Engineer: The target is thiamine diphosphokinase from Thermotogae: MDVIVAADSGAEKLRELERPPEILVGDMDSISPATLEWCRKSGTQILIFPPEKDDTDTTLAIKILYERGALEVDIFGASGRREDHFLATLFSIYGADANMKLLITEENFQAGLIRSDSRTIMEAIEGETWSFLPFGSGLPVVTLEGFKYPLEGQTLDYTRPLGVSNVATGSLVKVMCRGGALLYFRWLKEF

The starting nanobody, numbered sequentially: EVQLVESGGGLVQPGGSLRLSCAASGRTPRLLGMAWFRQAPGQEREFVAGIEWYLDSILYADSVRGRFTNSRDNSKNTLYLQMNSLRAEDTAVYYCAASQIYDDGGKPTPEEMDYWGQGTLVTVSS

Predicted starting complex, target first:
Amino acid sequence: MDVIVAADSGAEKLRELERPPEILVGDMDSISPATLEWCRKSGTQILIFPPEKDDTDTTLAIKILYERGALEVDIFGASGRREDHFLATLFSIYGADANMKLLITEENFQAGLIRSDSRTIMEAIEGETWSFLPFGSGLPVVTLEGFKYPLEGQTLDYTRPLGVSNVATGSLVKVMCRGGALLYFRWLKEF
Amino acid sequence: EVQLVESGGGLVQPGGSLRLSCAASGRTPRLLGMAWFRQAPGQEREFVAGIEWYLDSILYADSVRGRFTNSRDNSKNTLYLQMNSLRAEDTAVYYCAASQIYDDGGKPTPEEMDYWGQGTLVTVSS
């Protein structure tokens, strides 16, 4: 929550929220000149890369923040353009140091990584849709609690999307994961 | 705020050498790059040499390649420009500049620089 990375037009929402990002990445095609100037005047560090180097810009931003000791990073604007760029961002998150907690925040969802051999408790709101997908190497053995469709020691593989479209039943959810990592999506209630 | 102070300018004969220094202070961890620019009388500032902090890349203008060497000392937050084989056309005020912008498309431009030093005069004359 302390450190923000904006991708392209993701900075527009941050300007509305008056939350200047630490780093702005992208080709700057979809950001208004006023928002770009606002970032610059706010001290935002700006990494300009052509679209074909999307892996390079996000990876560099994560590297810079890790070297500066940032352990919790929120990324705005990672989705809403090409889906292959969004997937590349997820790979950059997977490849980041395991001590970093990297969260993608968009208007209607949050996404993040649950690393192998972990037990994670997250805040939820009853009725939210959550999905869990295997991600990376290995096949995770997953326990989900606090959901309408719980799992207990269930192996998730890439051909069986058993964790998709679950529903939170209260204010906390618990995820236990062994033998592989999980990508999660938390679909926020409408604003 | 970042502050940049140049030193090392002076009068030198053609073929001679000078070493410029730029000491950076303040919020230097937020910099993505530093560069040397120069401005001859009646001309616009032009790029001379630059360093990007995190990609460890060093860039030179074609006019100085092979004669100038750009380097830094991270322990002192100091950027150096070693200028060898100096020519009369190298006469200019040399400026240190720093930026919170990295553009993966070419040489730094003056418009991309967020911070500037006051400059140091280099005069090359026989």
């Amino acid at each position: 929550m302390d450190v923000i990375v904006a991708a392209d037009s993701g900075a527009e929402k941050l300007r509305e929220l008056e939350r200047p990002p630490e780093i702005l990445v992208g080709d700057m095609d979809s950001i208004s000149p006023a928002t770009l100037e606002w970032c610059r005047k706010s001290g935002t560090q700006i990494l300009i890369f052509p679209p074909e180097k999307d892996d390079t810009d996000t990876t560099l931003a994560i590297k810079i923040l890790y070297e500066r000791g940032a352990l919790e990073v929120d990324i705005f604007g990672a989705s809403g353009r090409r889906e292959d760029h969004f997937l590349a961002t997820l790979f950059s998150i997977y490849g980041a140091d395991a001590n970093m907690k990297l969260l993608i925040t968009e208007e209607n969802f949050q996404a993040g990584l649950i690393r192998s051999d972990s037990r994670t408790i997250m805040e939820a709101i009853e009725g939210e849709t959550w999905s869990f997908l295997p991600f990376g190497s290995g096949l995770p053995v997953v326990t989900l609690e606090g959901f309408k469709y719980p799992l207990e020691g269930q192996t998730l593989d890439y051909t069986r999307p058993l964790g998709v479209s679950n529903v939170a039943t209260g204010s906390l959810v618990k995820v236990m994961c062994r033998g592989g990592a999980l990508l999660y999506f938390r679909w926020l209630k409408e604003f | 705020e970042v502050q940049l102070v140049e030193s090392g300018g002076g009068l030198v004969q053609p073929g001679g050498s000078l070493r410029l220094s730029c000491a950076a202070s303040g919020r230097t961890p937020r910099l993505l790059g530093m560069a040397w620019f120069r401005q001859a009388p009646g001309q616009e500032r032009e790029f001379v040499a630059g360093i990007e902090w995190y990609l460890d890349s060093i860039l030179y203008a074609d006019s100085v390649r092979g004669r100038f060497t750009n380097s830094r000392d991270n322990s002192k937050n100091t950027l150096y420009l070693q200028m060898n084989s100096l020519r009369a056309e190298d006469t200019a005020v040399y400026y240190c500049a720093a930026s919170q912008i990295y553009d993966d498309g070419g040489k730094p431009t003056p418009e991309e620089m967020d911070y500037w030093g006051q400059g140091t005069l280099v005069t090359v004359s026989s």

Analyst: Nothing here is measured; all structures and binding effects are model predictions.

Engineer: The binder's CDR3 Asp104 pairs backbones with target Ile48, packs against Phe49 and salt-bridges Lys53. Is aspartate 104 to alanine an improvement or a liability?

Analyst: Neither; it's predicted neutral, so the starting design stays. Alanine loses only the salt bridge, which suggests that charge pair adds little.

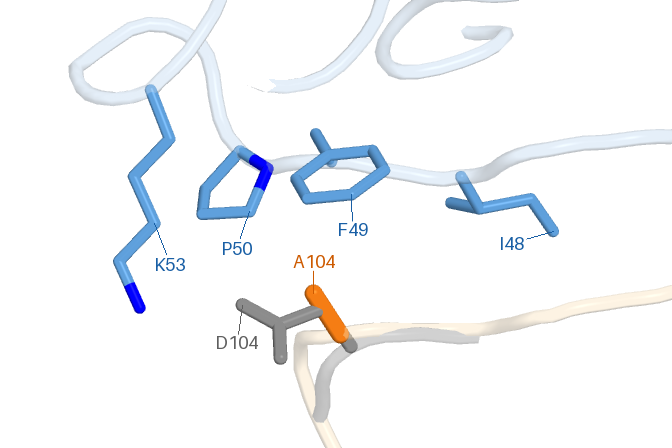
Aspartate 104 to alanine near target Ile48, Phe49 and Lys53, with the old side chain gray, the new orange and target residues blue. In every panel, a dashed line is a polar contact in that particular model; the discussion ignores those that don't recur across predictions.

Engineer: CDR1's Arg30 salt-bridges target Glu22 and hydrogen-bonds Gly43 and Gln45; CDR3's Tyr102 pairs backbones with Ile46 and Ile48 and touches Phe49. Would arginine 30 to tyrosine plus tyrosine 102 to arginine bind less well?

Analyst: Yes, less well, the model predicts, with no reliable placement. Losing either the charge pair or the aromatic packing could explain it.

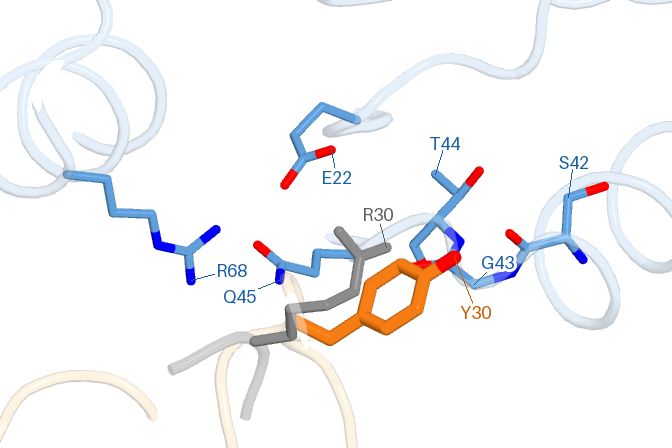
Arginine 30 to tyrosine, overlaid on the earlier pose, near target Glu22 and Gly43.

Engineer: Binder Asp103 rests against target Ile48. Rank aspartate 103 to leucine against the best design so far.

Analyst: The existing design is predicted to bind more strongly. The variant's position is uncertain, and the contacts don't explain why leucine would suit a hydrophobic neighbor poorly.

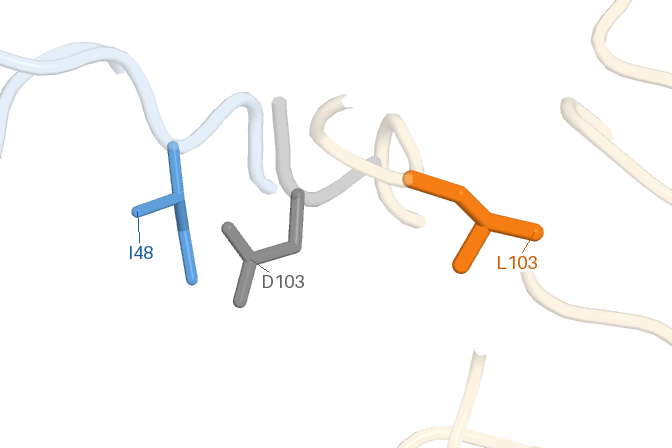
Aspartate 103 to leucine, overlaid on the earlier pose, beside target Ile48.

Engineer: CDR1's Leu32 lies against target Gln45 and Leu47. Say whether leucine 32 to isoleucine hurts or helps.

Analyst: It hurts predicted binding, leaving the docking unclear. Isoleucine branches nearer the backbone, which may crowd this target strand.

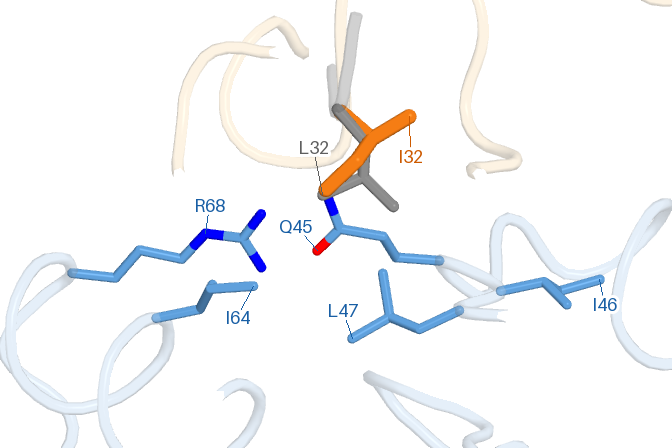
Leucine 32 to isoleucine near target Gln45 and Leu47.

Engineer: In CDR3, Gln100 hydrogen-bonds the backbones of target Gly43 and Ile46, and Glu111 makes a backbone hydrogen bond with Arg40. Is glutamine 100 to glutamate with glutamate 111 to leucine a gain or a liability?

Analyst: A predicted liability, without a dependable pose. Glutamate cannot donate a side-chain hydrogen bond to backbone oxygen, though removing the negative charge near Arg40 could also matter.

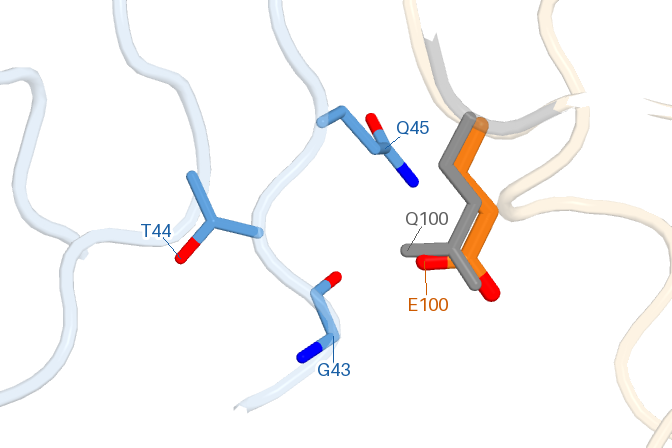
Glutamine 100 to glutamate, overlaid on the earlier pose, near target Gly43 and Thr44.

Engineer: CDR2's Leu55 touches target Leu60; CDR3's Ile101 packs against Arg40 and Ile46. Would leucine 55 to isoleucine plus isoleucine 101 to methionine weaken binding?

Analyst: Yes, in the prediction, and no clear arrangement emerges. Both remain hydrophobic, so shape may matter at either site.

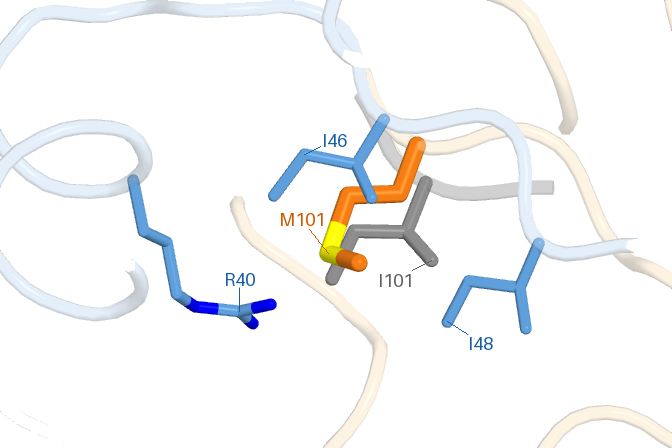
Isoleucine 101 to methionine, overlaid on the earlier pose, near target Arg40 and Ile46.

Engineer: Back to binder Leu32, against target Gln45 and Leu47. How does leucine 32 to lysine rank?

Analyst: The best design so far has stronger predicted binding. The variant isn't reliably placed; a charge beside hydrophobic Leu47 is plausibly costly.

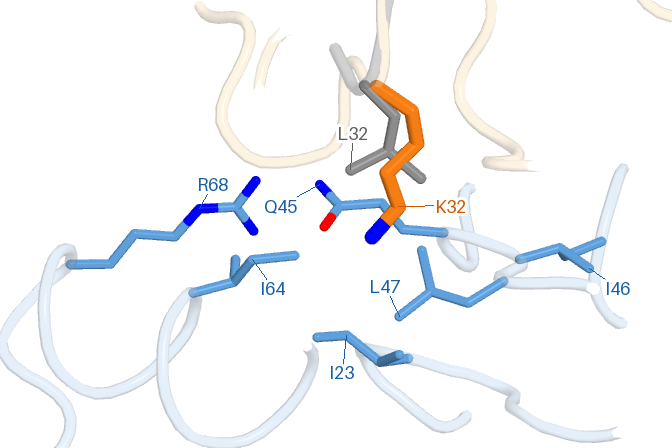
Leucine 32 to lysine, overlaid on the earlier pose, near target Gln45 and Leu47.

Engineer: Binder Arg30, Asp104 and Asp114 salt-bridge target Glu22, Lys53 and Arg40, respectively. Do arginine 30 to lysine, aspartate 104 to glutamine and aspartate 114 to serine hurt or help?

Analyst: They hurt predicted binding, and the pose is doubtful. Since alanine is tolerated at 104, losing Arg30's branched hydrogen-bonding tip or Asp114's charge seems likelier, though neither is isolated.

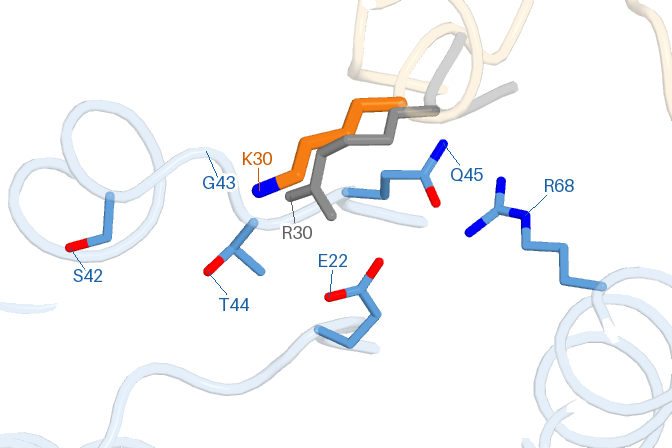
Arginine 30 to lysine near target Glu22 and Gly43.

Engineer: Binder Leu32 contacts target Gln45 and Leu47, while CDR2's Tyr54 packs against helical Ile64 and hydrogen-bonds Arg68. Does leucine 32 to tyrosine with tyrosine 54 to tryptophan improve binding, or is it a liability?

Analyst: It's a computed liability, with no trustworthy docking. Either larger ring may crowd the target's strand and helix.

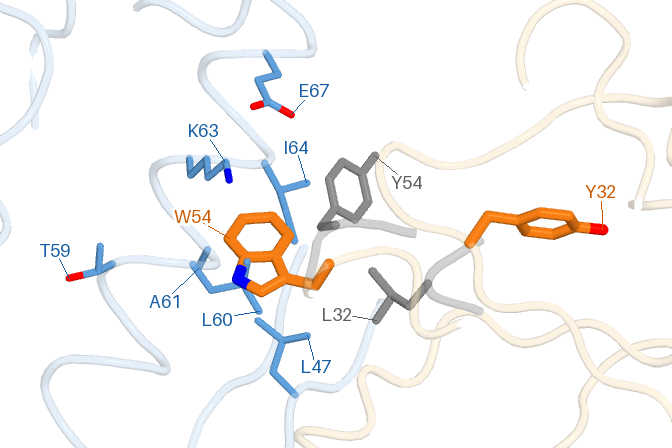
Leucine 32 to tyrosine and tyrosine 54 to tryptophan, overlaid on the earlier pose, near target Leu47 and Ile64.

Engineer: Would leucine 32 to arginine, at that same contact with target Gln45 and Leu47, bind less well?

Analyst: Yes, it's expected to, and its placement is unresolved. As with lysine, a long, positive side chain probably fits poorly, especially near target Arg68.

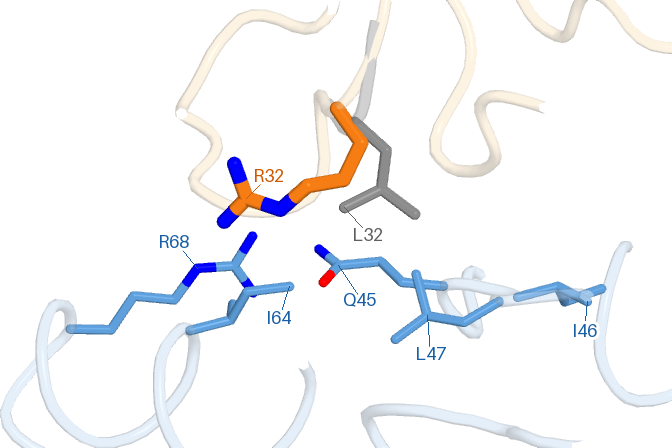
Leucine 32 to arginine, overlaid on the earlier pose, near target Leu47 and Arg68.

Engineer: CDR1's Pro29 makes a backbone hydrogen bond with target Arg68; binder Gln100 bonds to Gly43 and Ile46. Rank proline 29 to serine plus glutamine 100 to arginine.

Analyst: The variant appears stronger in the prediction and becomes the best design so far. Arg100 keeps the Ile46 pairing and hydrogen-bonds the backbones of target Arg40 and Thr44. Ser29 only grazes Gln45 and Arg68, and binder Arg30 now sits near the like-charged Arg68. Arginine's reach toward backbone oxygens may explain the gain, but the replacements aren't separated.

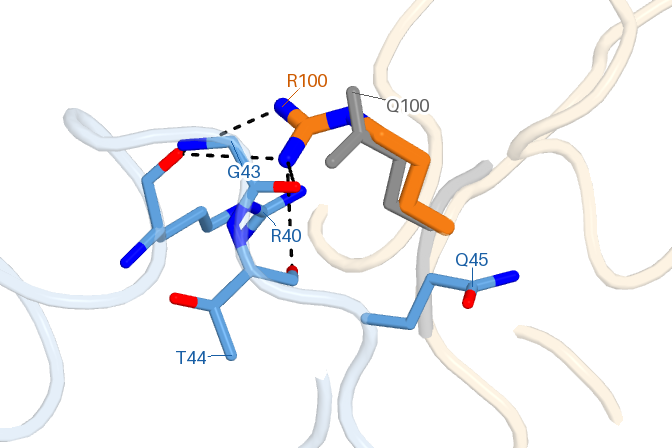
Glutamine 100 to arginine near target Arg40, Gly43 and Thr44.

Engineer: CDR3's Gly105 has no consistent target contact. Does glycine 105 to asparagine hurt or help?

Analyst: It helps predicted binding and is carried forward. Asn105 packs against target Pro50, and replacing flexible glycine may also steady the loop.

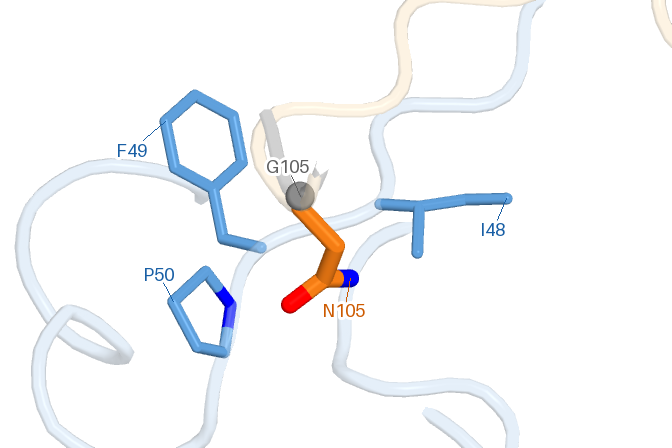
Glycine 105 to asparagine near target Phe49 and Pro50.

Engineer: Binder Leu32 touches target Gln45 and Leu47. Tyr54 now contacts Lys63, Ile64 and Glu67, and CDR3's Glu112 brushes Arg40. Are leucine 32 to serine, tyrosine 54 to isoleucine and glutamate 112 to glutamine an improvement or a liability?

Analyst: A predicted improvement, and all are kept. Ser32 hydrogen-bonds Gln45, Ile54 takes over packing against Leu47, and Gln112 makes a backbone hydrogen bond with Arg40. Binder Ser29 bonds to Arg68, while Arg30 leaves Arg68 and Gln45 and packs against Gly43. Leu55 loses target Leu60. Smaller side chains may let the binder settle against the strand, though no replacement earns individual credit.

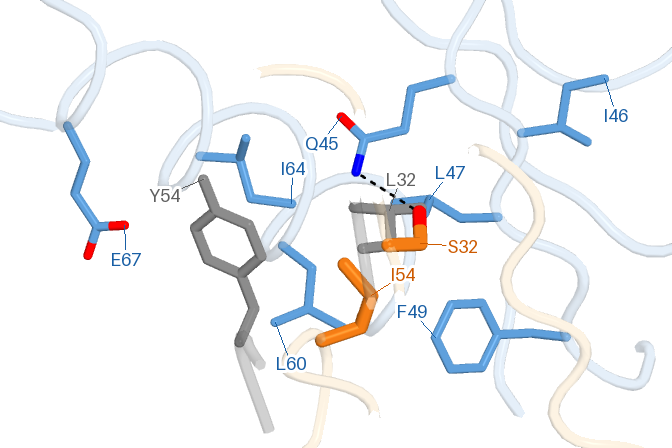
Leucine 32 to serine and tyrosine 54 to isoleucine near target Gln45 and Leu47.

Engineer: Binder Ser29 bonds to target Arg68. Tyr102 and Asp104 pair with the Ile46–Ile48 strand and pack against Phe49, with Asp104 also reaching Pro50 and Lys53. Would serine 29 to phenylalanine, tyrosine 102 to isoleucine and aspartate 104 to glycine bind less well?

Analyst: Yes, far less well by prediction, with no credible pose. Losing the ring at 102, loosening the strand with glycine or adding bulk at 29 could each contribute.

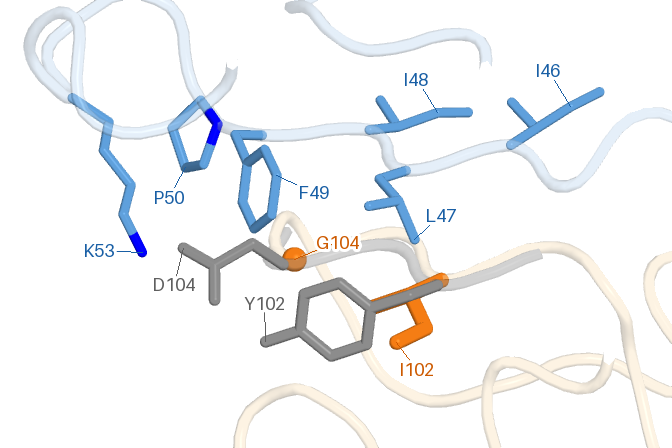
Tyrosine 102 to isoleucine and aspartate 104 to glycine near target Ile48 and Phe49.

Engineer: Binder Ile101 packs against target Arg40 and Ile46; Asp114 salt-bridges Arg40. Rank isoleucine 101 to valine with aspartate 114 to proline.

Analyst: The best design so far is predicted to bind far more strongly. Val101 touches only Ile46, Pro114 has no lasting contact, and binder Glu111 and Gln112 lose their bonds to Arg40. Releasing that arginine probably explains the drop.

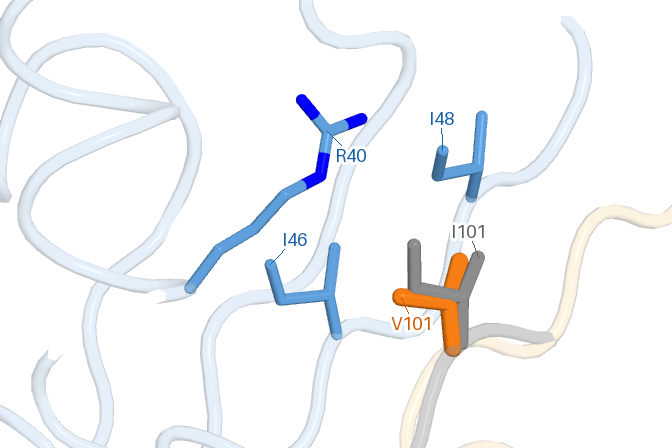
Isoleucine 101 to valine near target Arg40 and Ile46.

Engineer: Binder Tyr102 pairs with the target strand and covers Leu47 and Phe49; Asp103 touches Ile48. Say whether tyrosine 102 to arginine with aspartate 103 to tyrosine hurts or helps.

Analyst: It hurts predicted binding greatly, leaving the arrangement uncertain. Arginine likely suits that hydrophobic patch poorly, but the replacement at 103 may share responsibility.

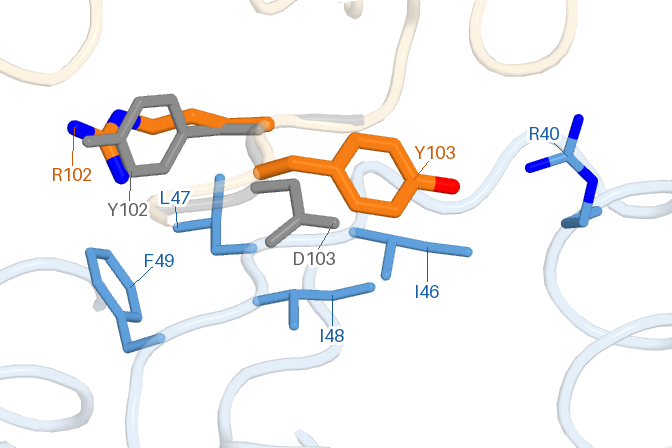
Tyrosine 102 to arginine and aspartate 103 to tyrosine near target Leu47, Ile48 and Phe49.

Engineer: Which design is best overall?

Analyst: The one carrying Ser29, Ser32, Ile54, Arg100, Asn105 and Gln112. Its modelled interface is confident and its predicted binding far exceeds the start's, although Asn105's contact with target Pro50 is no longer evident.

Its sequence: EVQLVESGGGLVQPGGSLRLSCAASGRTSRLSGMAWFRQAPGQEREFVAGIEWILDSILYADSVRGRFTNSRDNSKNTLYLQMNSLRAEDTAVYYCAASRIYDDNGKPTPEQMDYWGQGTLVTVSS

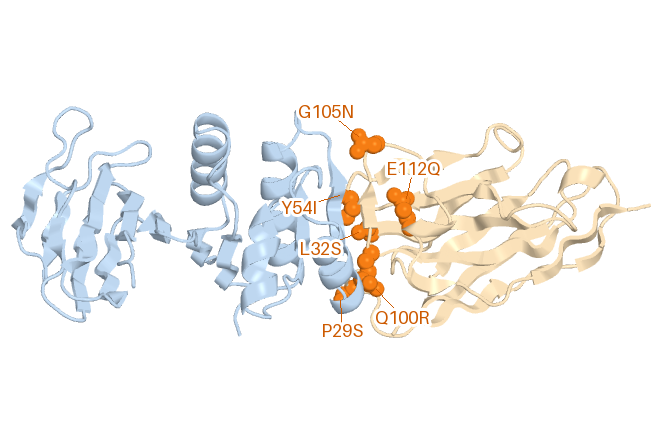
The final complex, with target pale blue, binder pale orange and side chains differing from the start as orange spheres.

Engineer: What does this target want from a binder?

Analyst: The predictions favor CDR3 pairing backbones with target Ile46 and Ile48, with a long hydrogen-bond donor at binder position 100 and aromatic Tyr102 over Leu47 and Phe49. They favor surrounding target Arg40 with Ile101's packing, Asp114's charge and backbone bonds from binder positions 111 and 112. Arg30 pairs with target Glu22, small polar Ser32 with Gln45, and hydrophobic Ile54 with Leu47. Aspartate at 103 and asparagine at 105 are preferred, while the charge at 104 looks dispensable.

They disfavor isoleucine or positive charge at 32, leucine at 103 and, on evidence from combined replacements only, larger rings at 32 and 54, removing Arg30 or Tyr102, and loosening the hold on target Arg40.